# A minibinder against a Hyphomicrobiales methyltransferase

The target, a methyltransferase from Hyphomicrobiales, or possibly one domain of it: MLERIGKPEYASLSEHSAEMILLLEQILQNNGDPQIAEVGVGIGATSVKIAEKLANRGQLYLFDFNHNVAQLGDDLKALGFTNLRLHGSSKHTYDSYTWQLLKLAKFHQRLSPHGFFDLIYLDGAHTFIHDVGSTALCKKLVKPGGYLLMDDYNWTFNTSPTMNPEKMPQVATWYSQEQLETPHIKLVCEALLDGDPEFERDYLDGRVSPRRALYRKRARQQS

The starting binder, 90 residues long: GKKLTFDDVELHRLFVKLMVQYIEDNKITDHDNLDNMNAAMEYALKELKKMGVSDDDLQKLTEFFNDMMYDLGGGQEVYEFMEDHVKAQQ

Co-folded model of the target and the binder:
């Protein structure tokens, strides 16, 4: 899997998230043992950089289709990384990493009801209902003072080079025209995060990213 | 009096901590062996019973453990989940 990084046929998947790595560096300054989740791993371009930066500290939770996380897990283990938690889903349900998040959240309310992860990087499924559900679950799973990094902030079906209705006509049978032209991750952030008093919009080095939105879950008030 | 229904999070945390303690103290490395994971659960339930935990709450913890074994994919995944939470609470 990792051998694909940098090859021409994988160029669009070979760029790692510099924002994720910079955030991880900041977290590591004050926490030598962080709990990190990457939801949607692709070919592992960001995953390998996270694993290198962690250097077997903390835990790296990886969510994707089972074939992808199993192959990525094998490649990362061959590189000497052992701090992995693999959450593979079935291809029979397109959004089954949302299913894995839901099952994980089921047990969190018994052990860590206010959240567990220091950082969750959510790379959306590009389906409205599942991206809403995954965001709602990640809000519960991120700990007070932790971060939620939202990918694909301005993405739409209509502007996608691979999923627009001309390339993928079936999306027009699944979604209305309004939905196809809407940056739905932006709408999800506006509806679920911007108005939530437990979360604040943040900016890495004061910079606005057109692709990613960063949120911090506020620390719990002492009562 | 008992406060276990009021301190549900504390009870589950203690249960998980006792299971991890048993596994590590006995140097159990085969977490996919059901006898090993059941022995850890039985140890934890026995210790909690000594502390005054009700039979109803012990049954809920048994169900919680069985649910984890089913939903998380097996004993290795359950051990990892428990270990990660114990470590995070230190």
């Amino acid at each position: 899997m990792l051998e694909r990084i940098g090859k021409p046929e994988y160029a669009s998947l070979s760029e790692h998230s510099a924002e994720m790595i910079l955030l991880l560096e900041q977290i590591l300054q004050n926490n030598g043992d962080p709990q990190i989740a990457e939801v949607g791993v692709g070919i592992g371009a960001t995953s390998v950089k996270i694993a290198e930066k962690l250097a077997n500290r903390g835990q790296l939770y990886l969510f994707d289709f089972n074939h992808n996380v199993a192959q990525l897990g094998d490649d990362l283990k061959a590189l000497g990384f052992t701090n992995l938690r693999l959450h593979g889903s079935s291809k029979h349900t397109y959004d089954s990493y949302t299913w894995q998040l839901l099952k994980l959240a089921k047990f969190h309310q018994r052990l860590s009801p206010h959240g567990f992860f220091d950082l969750i990087y959510l790379d959306g499924a590009h389906t409205f209902i599942h991206d809403v559900g995954s965001t709602a679950l990640c809000k519960k799973l991120v700990k007070p003072g932790g971060y939620l990094l939202m990918d694909d902030y301005n993405w739409t079906f209509n502007t996608s080079p691979t999923m627009n209705p001309e390339k993928m006509p079936q999306v027009a049978t699944w979604y209305s025209q309004e939905q196809l032209e809407t940056p739905h991750i932006k709408l999800v952030c506006e509806a679920l995060l911007d108005g939530d008093p437990e979360f604040e919009r943040d900016y890495l080095d004061g910079r606005v990213s057109p692709r990613r939105a960063l949120y911090r879950k506020r620390a719990r008030q002492q009562s | 009096g008992k406060k276990l229904t009021f301190d549900d999070v504390e009870l589950h945390r203690l249960f998980v901590k006792l299971m991890v303690q048993y596994i590590e103290d006995n140097k159990i490395t085969d977490h996919d062996n059901l006898d090993n994971m059941n022995a850890a659960m039985e140890y934890a339930l026995k210790e909690l019973k000594k502390m005054g935990v009700s039979d109803d709450d012990l049954q809920k913890l048994t169900e919680f453990f069985n649910d984890m074994m089913y939903d998380l994919g097996g004993g290795q995944e359950v051990y990892e989940f428990m270990e990660d939470h114990v470590k995070a609470q230190q």

The site centred on a target helix carrying Lys103, Leu104, Lys106, Phe107, His108, Arg110 and Leu111. Nearby lay the target's loop residues Asp33, Ser112, Pro113 and Phe116, and its strand residues Gln59, Tyr61 and Arg85. The binder met this surface with helices 1, 3 and 4.

Every structure and binding outcome here was computed, and none was measured. Each candidate carried substitutions in the binder, made on the running best and compared with it.

## Helix 3 and the target helix

We began with Asp71Tyr. The aspartate had formed a salt bridge with target Lys106, leaned on Phe107 and made a backbone hydrogen bond to Lys103. The candidate ranked higher and became the running best. Tyrosine kept the backbone bond and packed against all three residues, suggesting that a ring covering the lysines' hydrocarbon stems outweighed the lost charge pair.

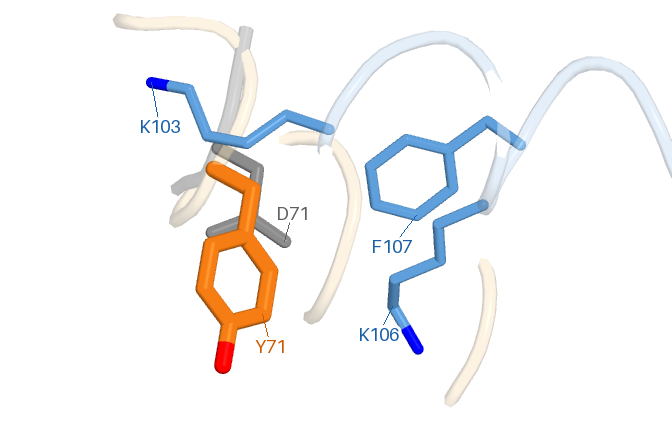
Asp71Tyr beside target Lys103, Lys106 and Phe107, with the old side chain gray, the new one orange and target residues blue. These views use one predicted model apiece and draw its polar contacts as dashes; only those that persist from model to model count as bonds in the text.

Next door, Leu72Lys replaced a leucine resting on target Phe107. This one ranked lower. Lysine still reached the ring, but binder Tyr71 lost hold of target Lys103. A positive charge probably suited this greasy, lysine-flanked patch poorly.

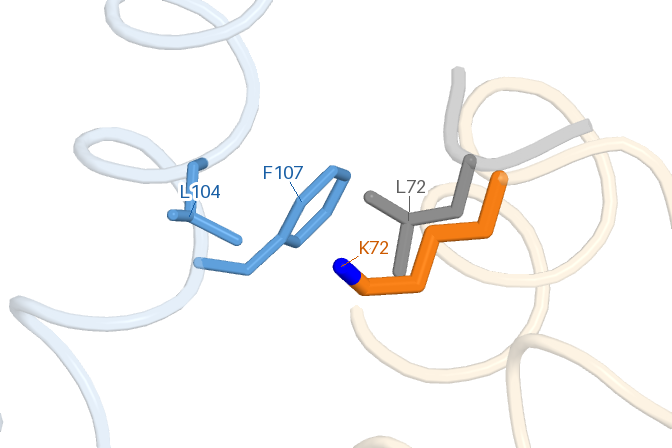
Leu72Lys with target Leu104 and Phe107.

## Helix 4 and its neighbours

Asp67Glu, on helix 3, came with His85Ile, on helix 4. The aspartate had paired with target Lys106 and touched Phe107; the histidine had hydrogen-bonded to target His108 and Ser112 and lain against Leu111 and Phe116. The pair ranked higher, and both were carried forward. Glutamate preserved the salt bridge, while isoleucine kept only the Leu111 and Phe116 contacts. A nonpolar residue may have suited that spot, though neither substitution was tested alone.

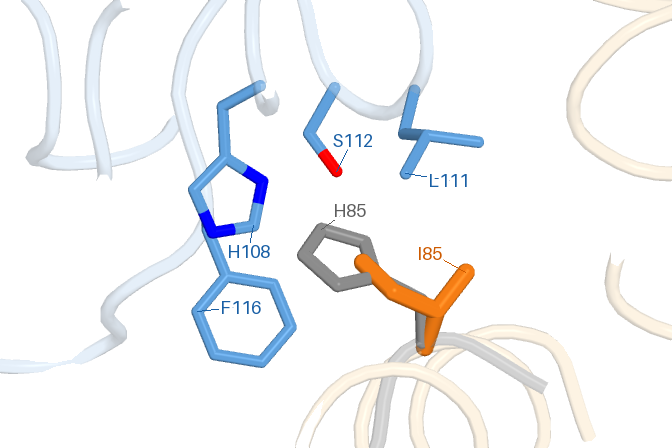
His85Ile among target His108, Leu111, Ser112 and Phe116.

Then came Asp84Trp with Lys87Tyr. The aspartate had bridged to target Arg85, hydrogen-bonded to Tyr61 and touched Gln59, while the lysine had paired with target Asp33. The ranking fell far lower. Tryptophan kept the Tyr61 bond and reached target Phe116 and Phe117, but tyrosine found no stable partner. The added packing apparently could not repay the lost salt bridges.

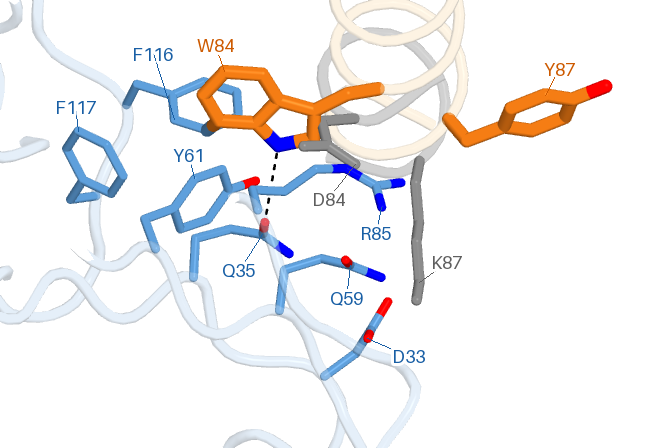
Asp84Trp and Lys87Tyr near target Asp33, Tyr61, Arg85, Phe116 and Phe117.

Asp84Gln revisited that aspartate, alongside Phe64Leu in helix 3, where the ring had lain against target Phe107, Arg110 and Leu111. This candidate ranked far lower. Glutamine still bonded to target Tyr61 but had no charge to offer Arg85, and leucine fell short of Leu111. Either loss could have mattered.

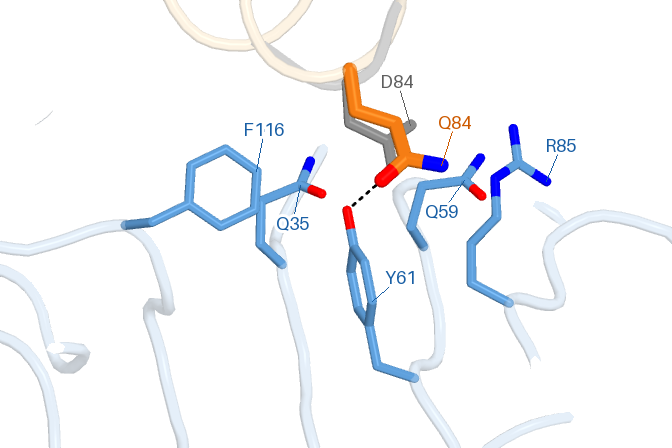
Asp84Gln with target Gln59, Tyr61 and Arg85.

## Around target Leu104 and Phe107

The next candidate combined Glu10Ala and Asn66Gln, at positions without lasting target contacts, with Leu72Phe, at the leucine on target Phe107. Its rank was essentially unchanged, and the running best stood. Phenylalanine added a contact with target Leu104, to no net benefit in this combination.

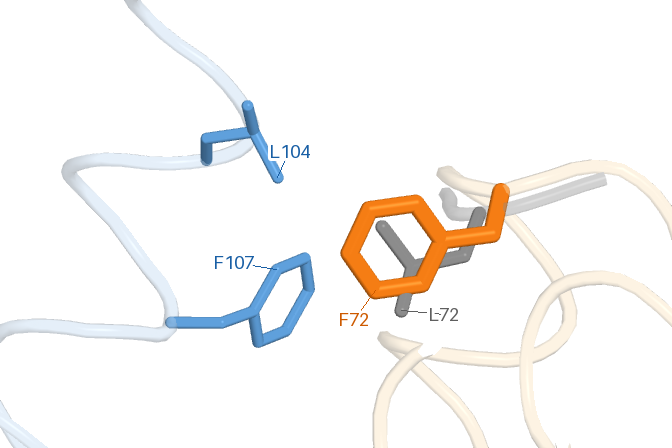
Leu72Phe with target Leu104 and Phe107.

Glu10Ala and Leu72Phe were then joined by Phe65His, at another position out of steady contact with the target. This trio ranked higher and became the running best. The ring at 72 again spanned target Leu104 and Phe107, and binder Phe6 and Asp7 now engaged target Arg110, displacing binder Asp8. Neither Ala10 nor His65 settled against the target, so their contacts did not explain why this combination fared differently.

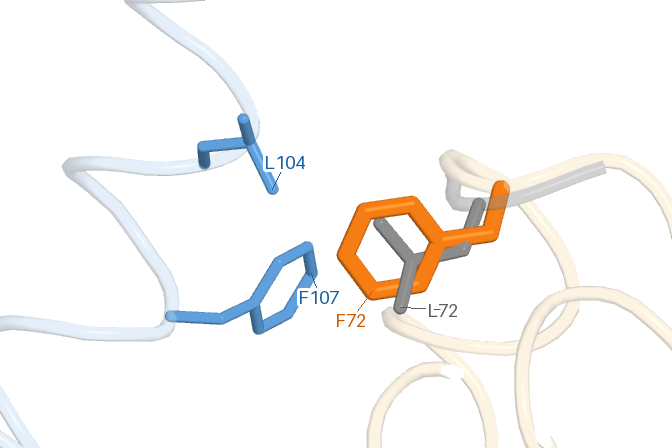
Leu72Phe, in the candidate carrying Phe65His, beside target Leu104 and Phe107.

Phe64Leu was tried alone, replacing the ring that touched target Phe107, Arg110 and Leu111. It ranked lower. Leucine retained only Phe107, and binder Phe6 and Asp7 lost their polar links to target Arg110. The larger ring seemed to hold this corner together.

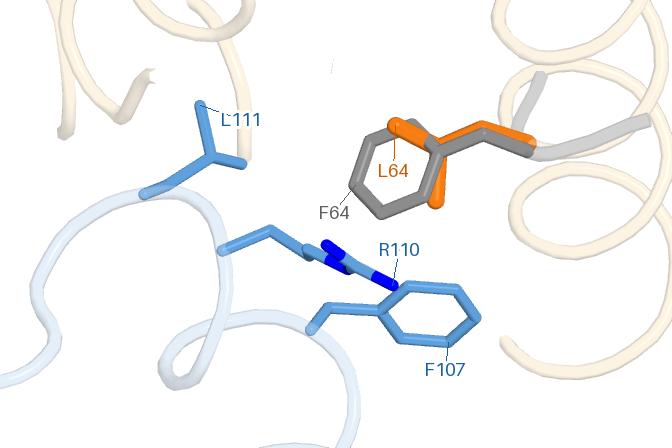
Phe64Leu with target Phe107, Arg110 and Leu111.

Phe72Val arrived with Glu80Lys and Glu83Arg. The ring had covered target Leu104 and Phe107; Glu80 had rested against target Arg85, and Glu83 had formed a salt bridge with it. Together they ranked far lower. Valine missed Leu104, Lys80 remained beside the arginine, and Arg83 lost contact. Charge repulsion and thinner packing were both plausible causes.

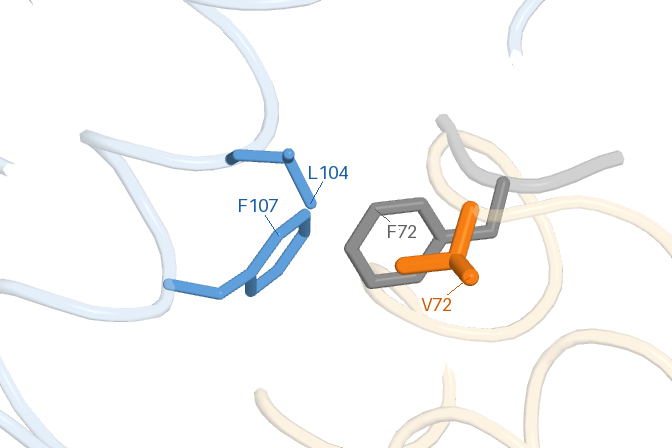
Phe72Val with target Leu104 and Phe107.

## Around target Arg110 and Leu111

His12Ala, in helix 1, removed a ring lying on target Arg110 and Leu111, while Glu80Asp shortened the acid beside target Arg85. The result ranked lower. Aspartate kept its contact, but alanine touched only Arg110, and binder Asp7 lost its salt bridge. Reduced coverage of Leu111 may have contributed.

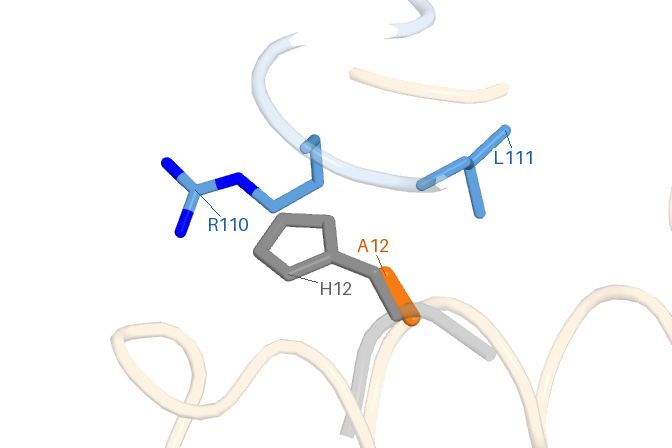
His12Ala with target Arg110 and Leu111.

Val9Pro, Glu47Gln and Phe64Leu followed. The valine had touched target Leu111 and Pro113, the glutamate in helix 2 had no regular partner, and the phenylalanine had spanned target Phe107, Arg110 and Leu111. This set ranked far lower. Proline kept only Pro113 and leucine only Phe107, so both withdrew from Leu111. Proline might also have strained helix 1.

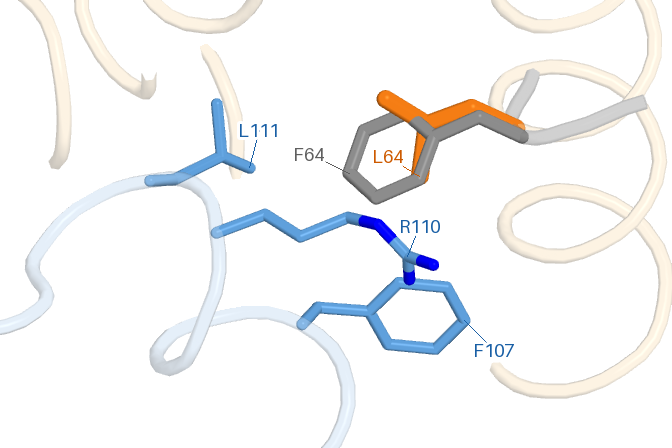
Phe64Leu, in the candidate carrying Val9Pro and Glu47Gln, near target Phe107, Arg110 and Leu111.

Met68Val changed a single helix 3 residue lying on target Phe107. It ranked far lower. Valine still touched the ring, so the contacts offered little explanation. A short, branched side chain may have fitted less snugly, and valine generally favors helices less than methionine does.

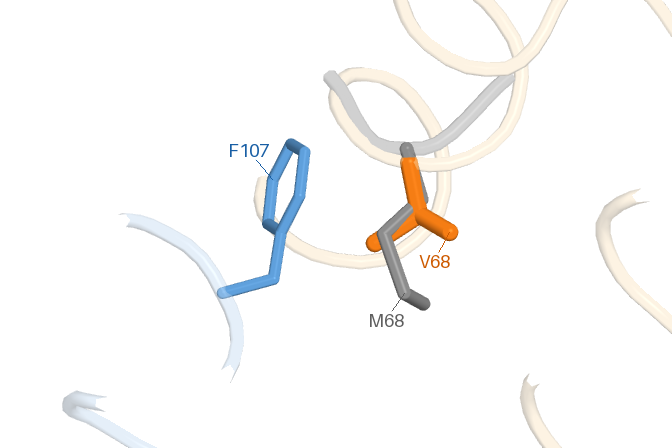
Met68Val against target Phe107.

Val9Gly removed the side chain on target Leu111 and Pro113, and Gln89Glu altered a helix 4 position with no persistent contact. Their candidate ranked far lower. Glycine merely grazed target Arg110, and binder Phe6 and Asp7 let go of it. Lost packing and a looser helix start were likely contributors.

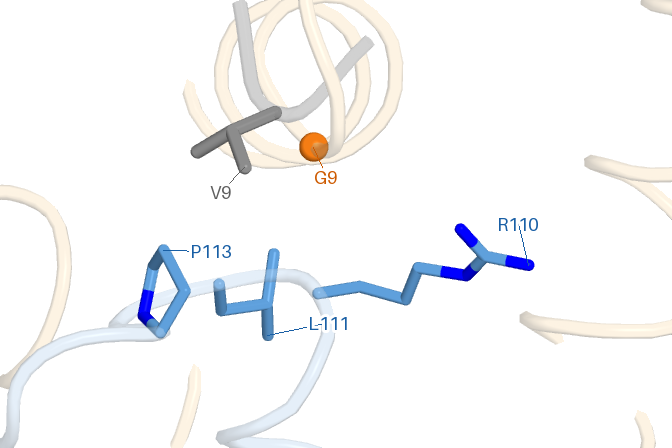
Val9Gly with target Arg110, Leu111 and Pro113.

## The binder's ends and central face

Phe6Leu changed the loop residue that packed against target Arg110 and made a backbone hydrogen bond with it; Ala88Leu enlarged a helix 4 residue touching target Phe116. The two ranked far lower. Leu6 lost contact, and binder Asp8 replaced Asp7 at the arginine, while Leu88 additionally reached target Gln35. The missing ring or crowding at 88 could have been responsible.

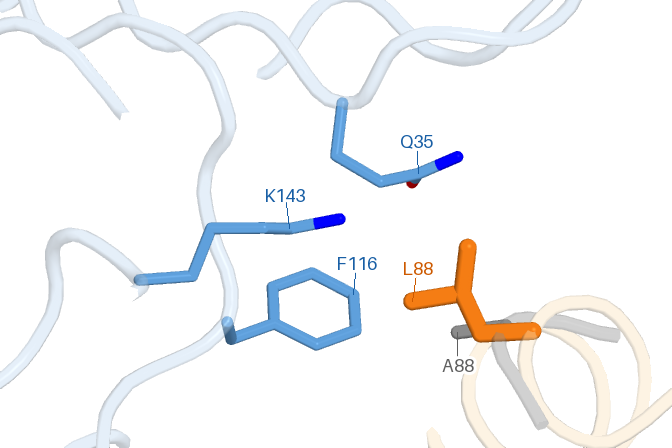
Ala88Leu near target Gln35, Phe116 and Lys143.

Met68Phe, over target Phe107, was paired with Phe81Arg, where the helix 4 ring had touched target Leu104, Phe107, His108 and Leu111. This pairing ranked far lower. Phe68 added target Lys106, but Arg81 gave up His108 and Leu111, and binder Phe64 lost Phe107 and Leu111. A charge among nonpolar residues was probably costly, and the bulkier Phe68 may have displaced its neighbour.

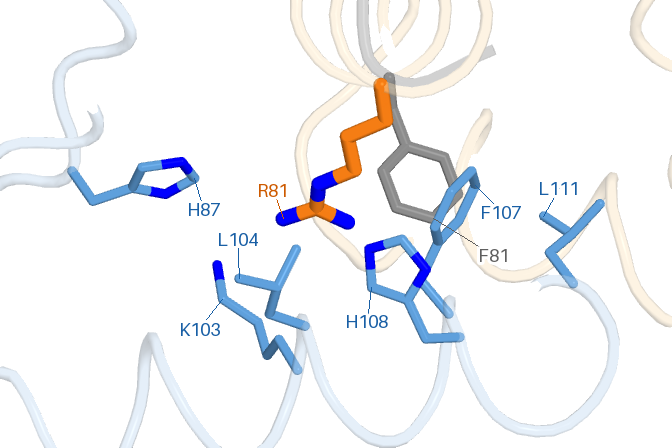
Phe81Arg among target Leu104, Phe107, His108 and Leu111.

Arg13Gln replaced a helix 1 arginine that hydrogen-bonded to the backbone of target Leu111. The ranking hardly moved, and the running best stayed. Glutamine made the same bond, suggesting that the position had no need of a charge.

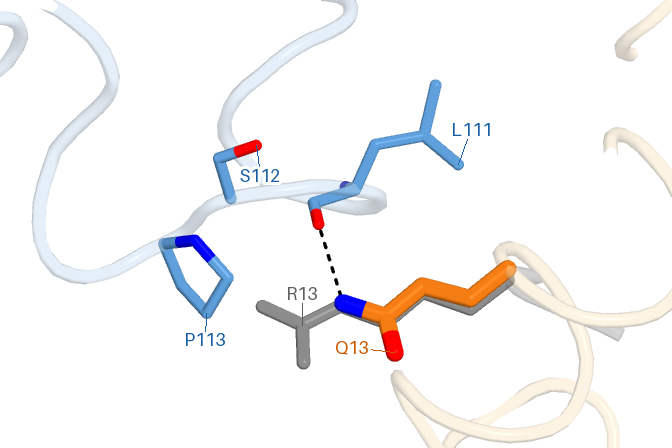
Arg13Gln with target Leu111, Ser112 and Pro113.

Met68Lys returned to the methionine on target Phe107. It ranked lower. Lysine maintained that contact, but binder Phe64 slipped off target Leu111 and binder Phe6 lost its backbone bond to Arg110. Its flexible stem may have partly mimicked methionine, while its charge sat badly in a nonpolar setting.

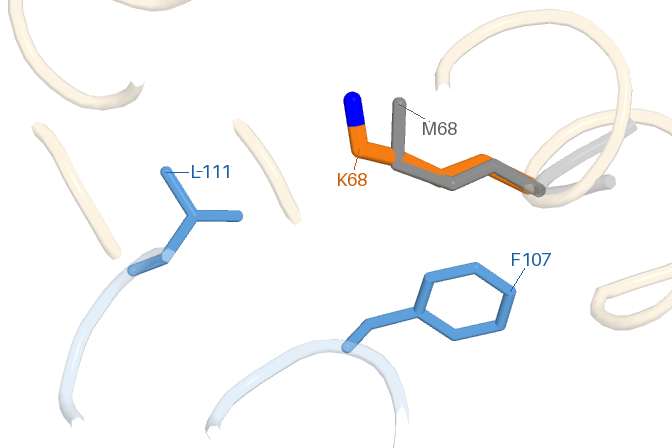
Met68Lys with target Phe107 and Leu111.

## What the target wants

The best design overall carried Glu10Ala, Phe65His, Asp67Glu, Asp71Tyr, Leu72Phe and His85Ile. It ranked far higher than the start, and its interface was predicted with confidence.

Its sequence: GKKLTFDDVALHRLFVKLMVQYIEDNKITDHDNLDNMNAAMEYALKELKKMGVSDDDLQKLTEFHNEMMYYFGGGQEVYEFMEDIVKAQQ

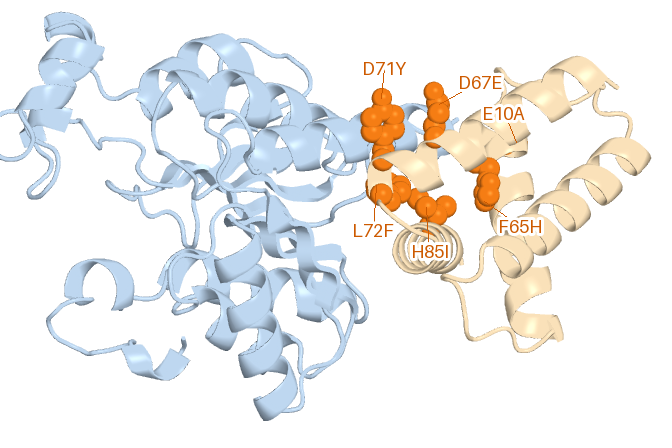
The final complex, with the target pale blue, the binder pale orange and side chains that differ from the start as orange spheres.

The predictions favored a nonpolar centre over target Leu104, Phe107 and Leu111. On the binder, single substitutions supported tyrosine at 71, phenylalanine at 64, an uncharged residue at 72, and long, flexible, neutral methionine at 68. Phe72, Phe81 and Ile85 completed that centre, with Phe6, Val9 and His12 covering the target's Arg110 to Pro113 stretch, although their support came from combined changes. Binder position 13 accepted either arginine or glutamine as a hydrogen-bond donor.

Around the rim, the predictions favored complementary charges, again judged in combination: binder Asp7 for target Arg110, Glu67 for Lys106, Glu83 and Asp84 for Arg85, and Lys87 for Asp33. They disfavored shrinking the central side chains or putting positive charge among them, as well as combinations that placed glycine or proline at binder position 9 or removed the acids facing target Arg85.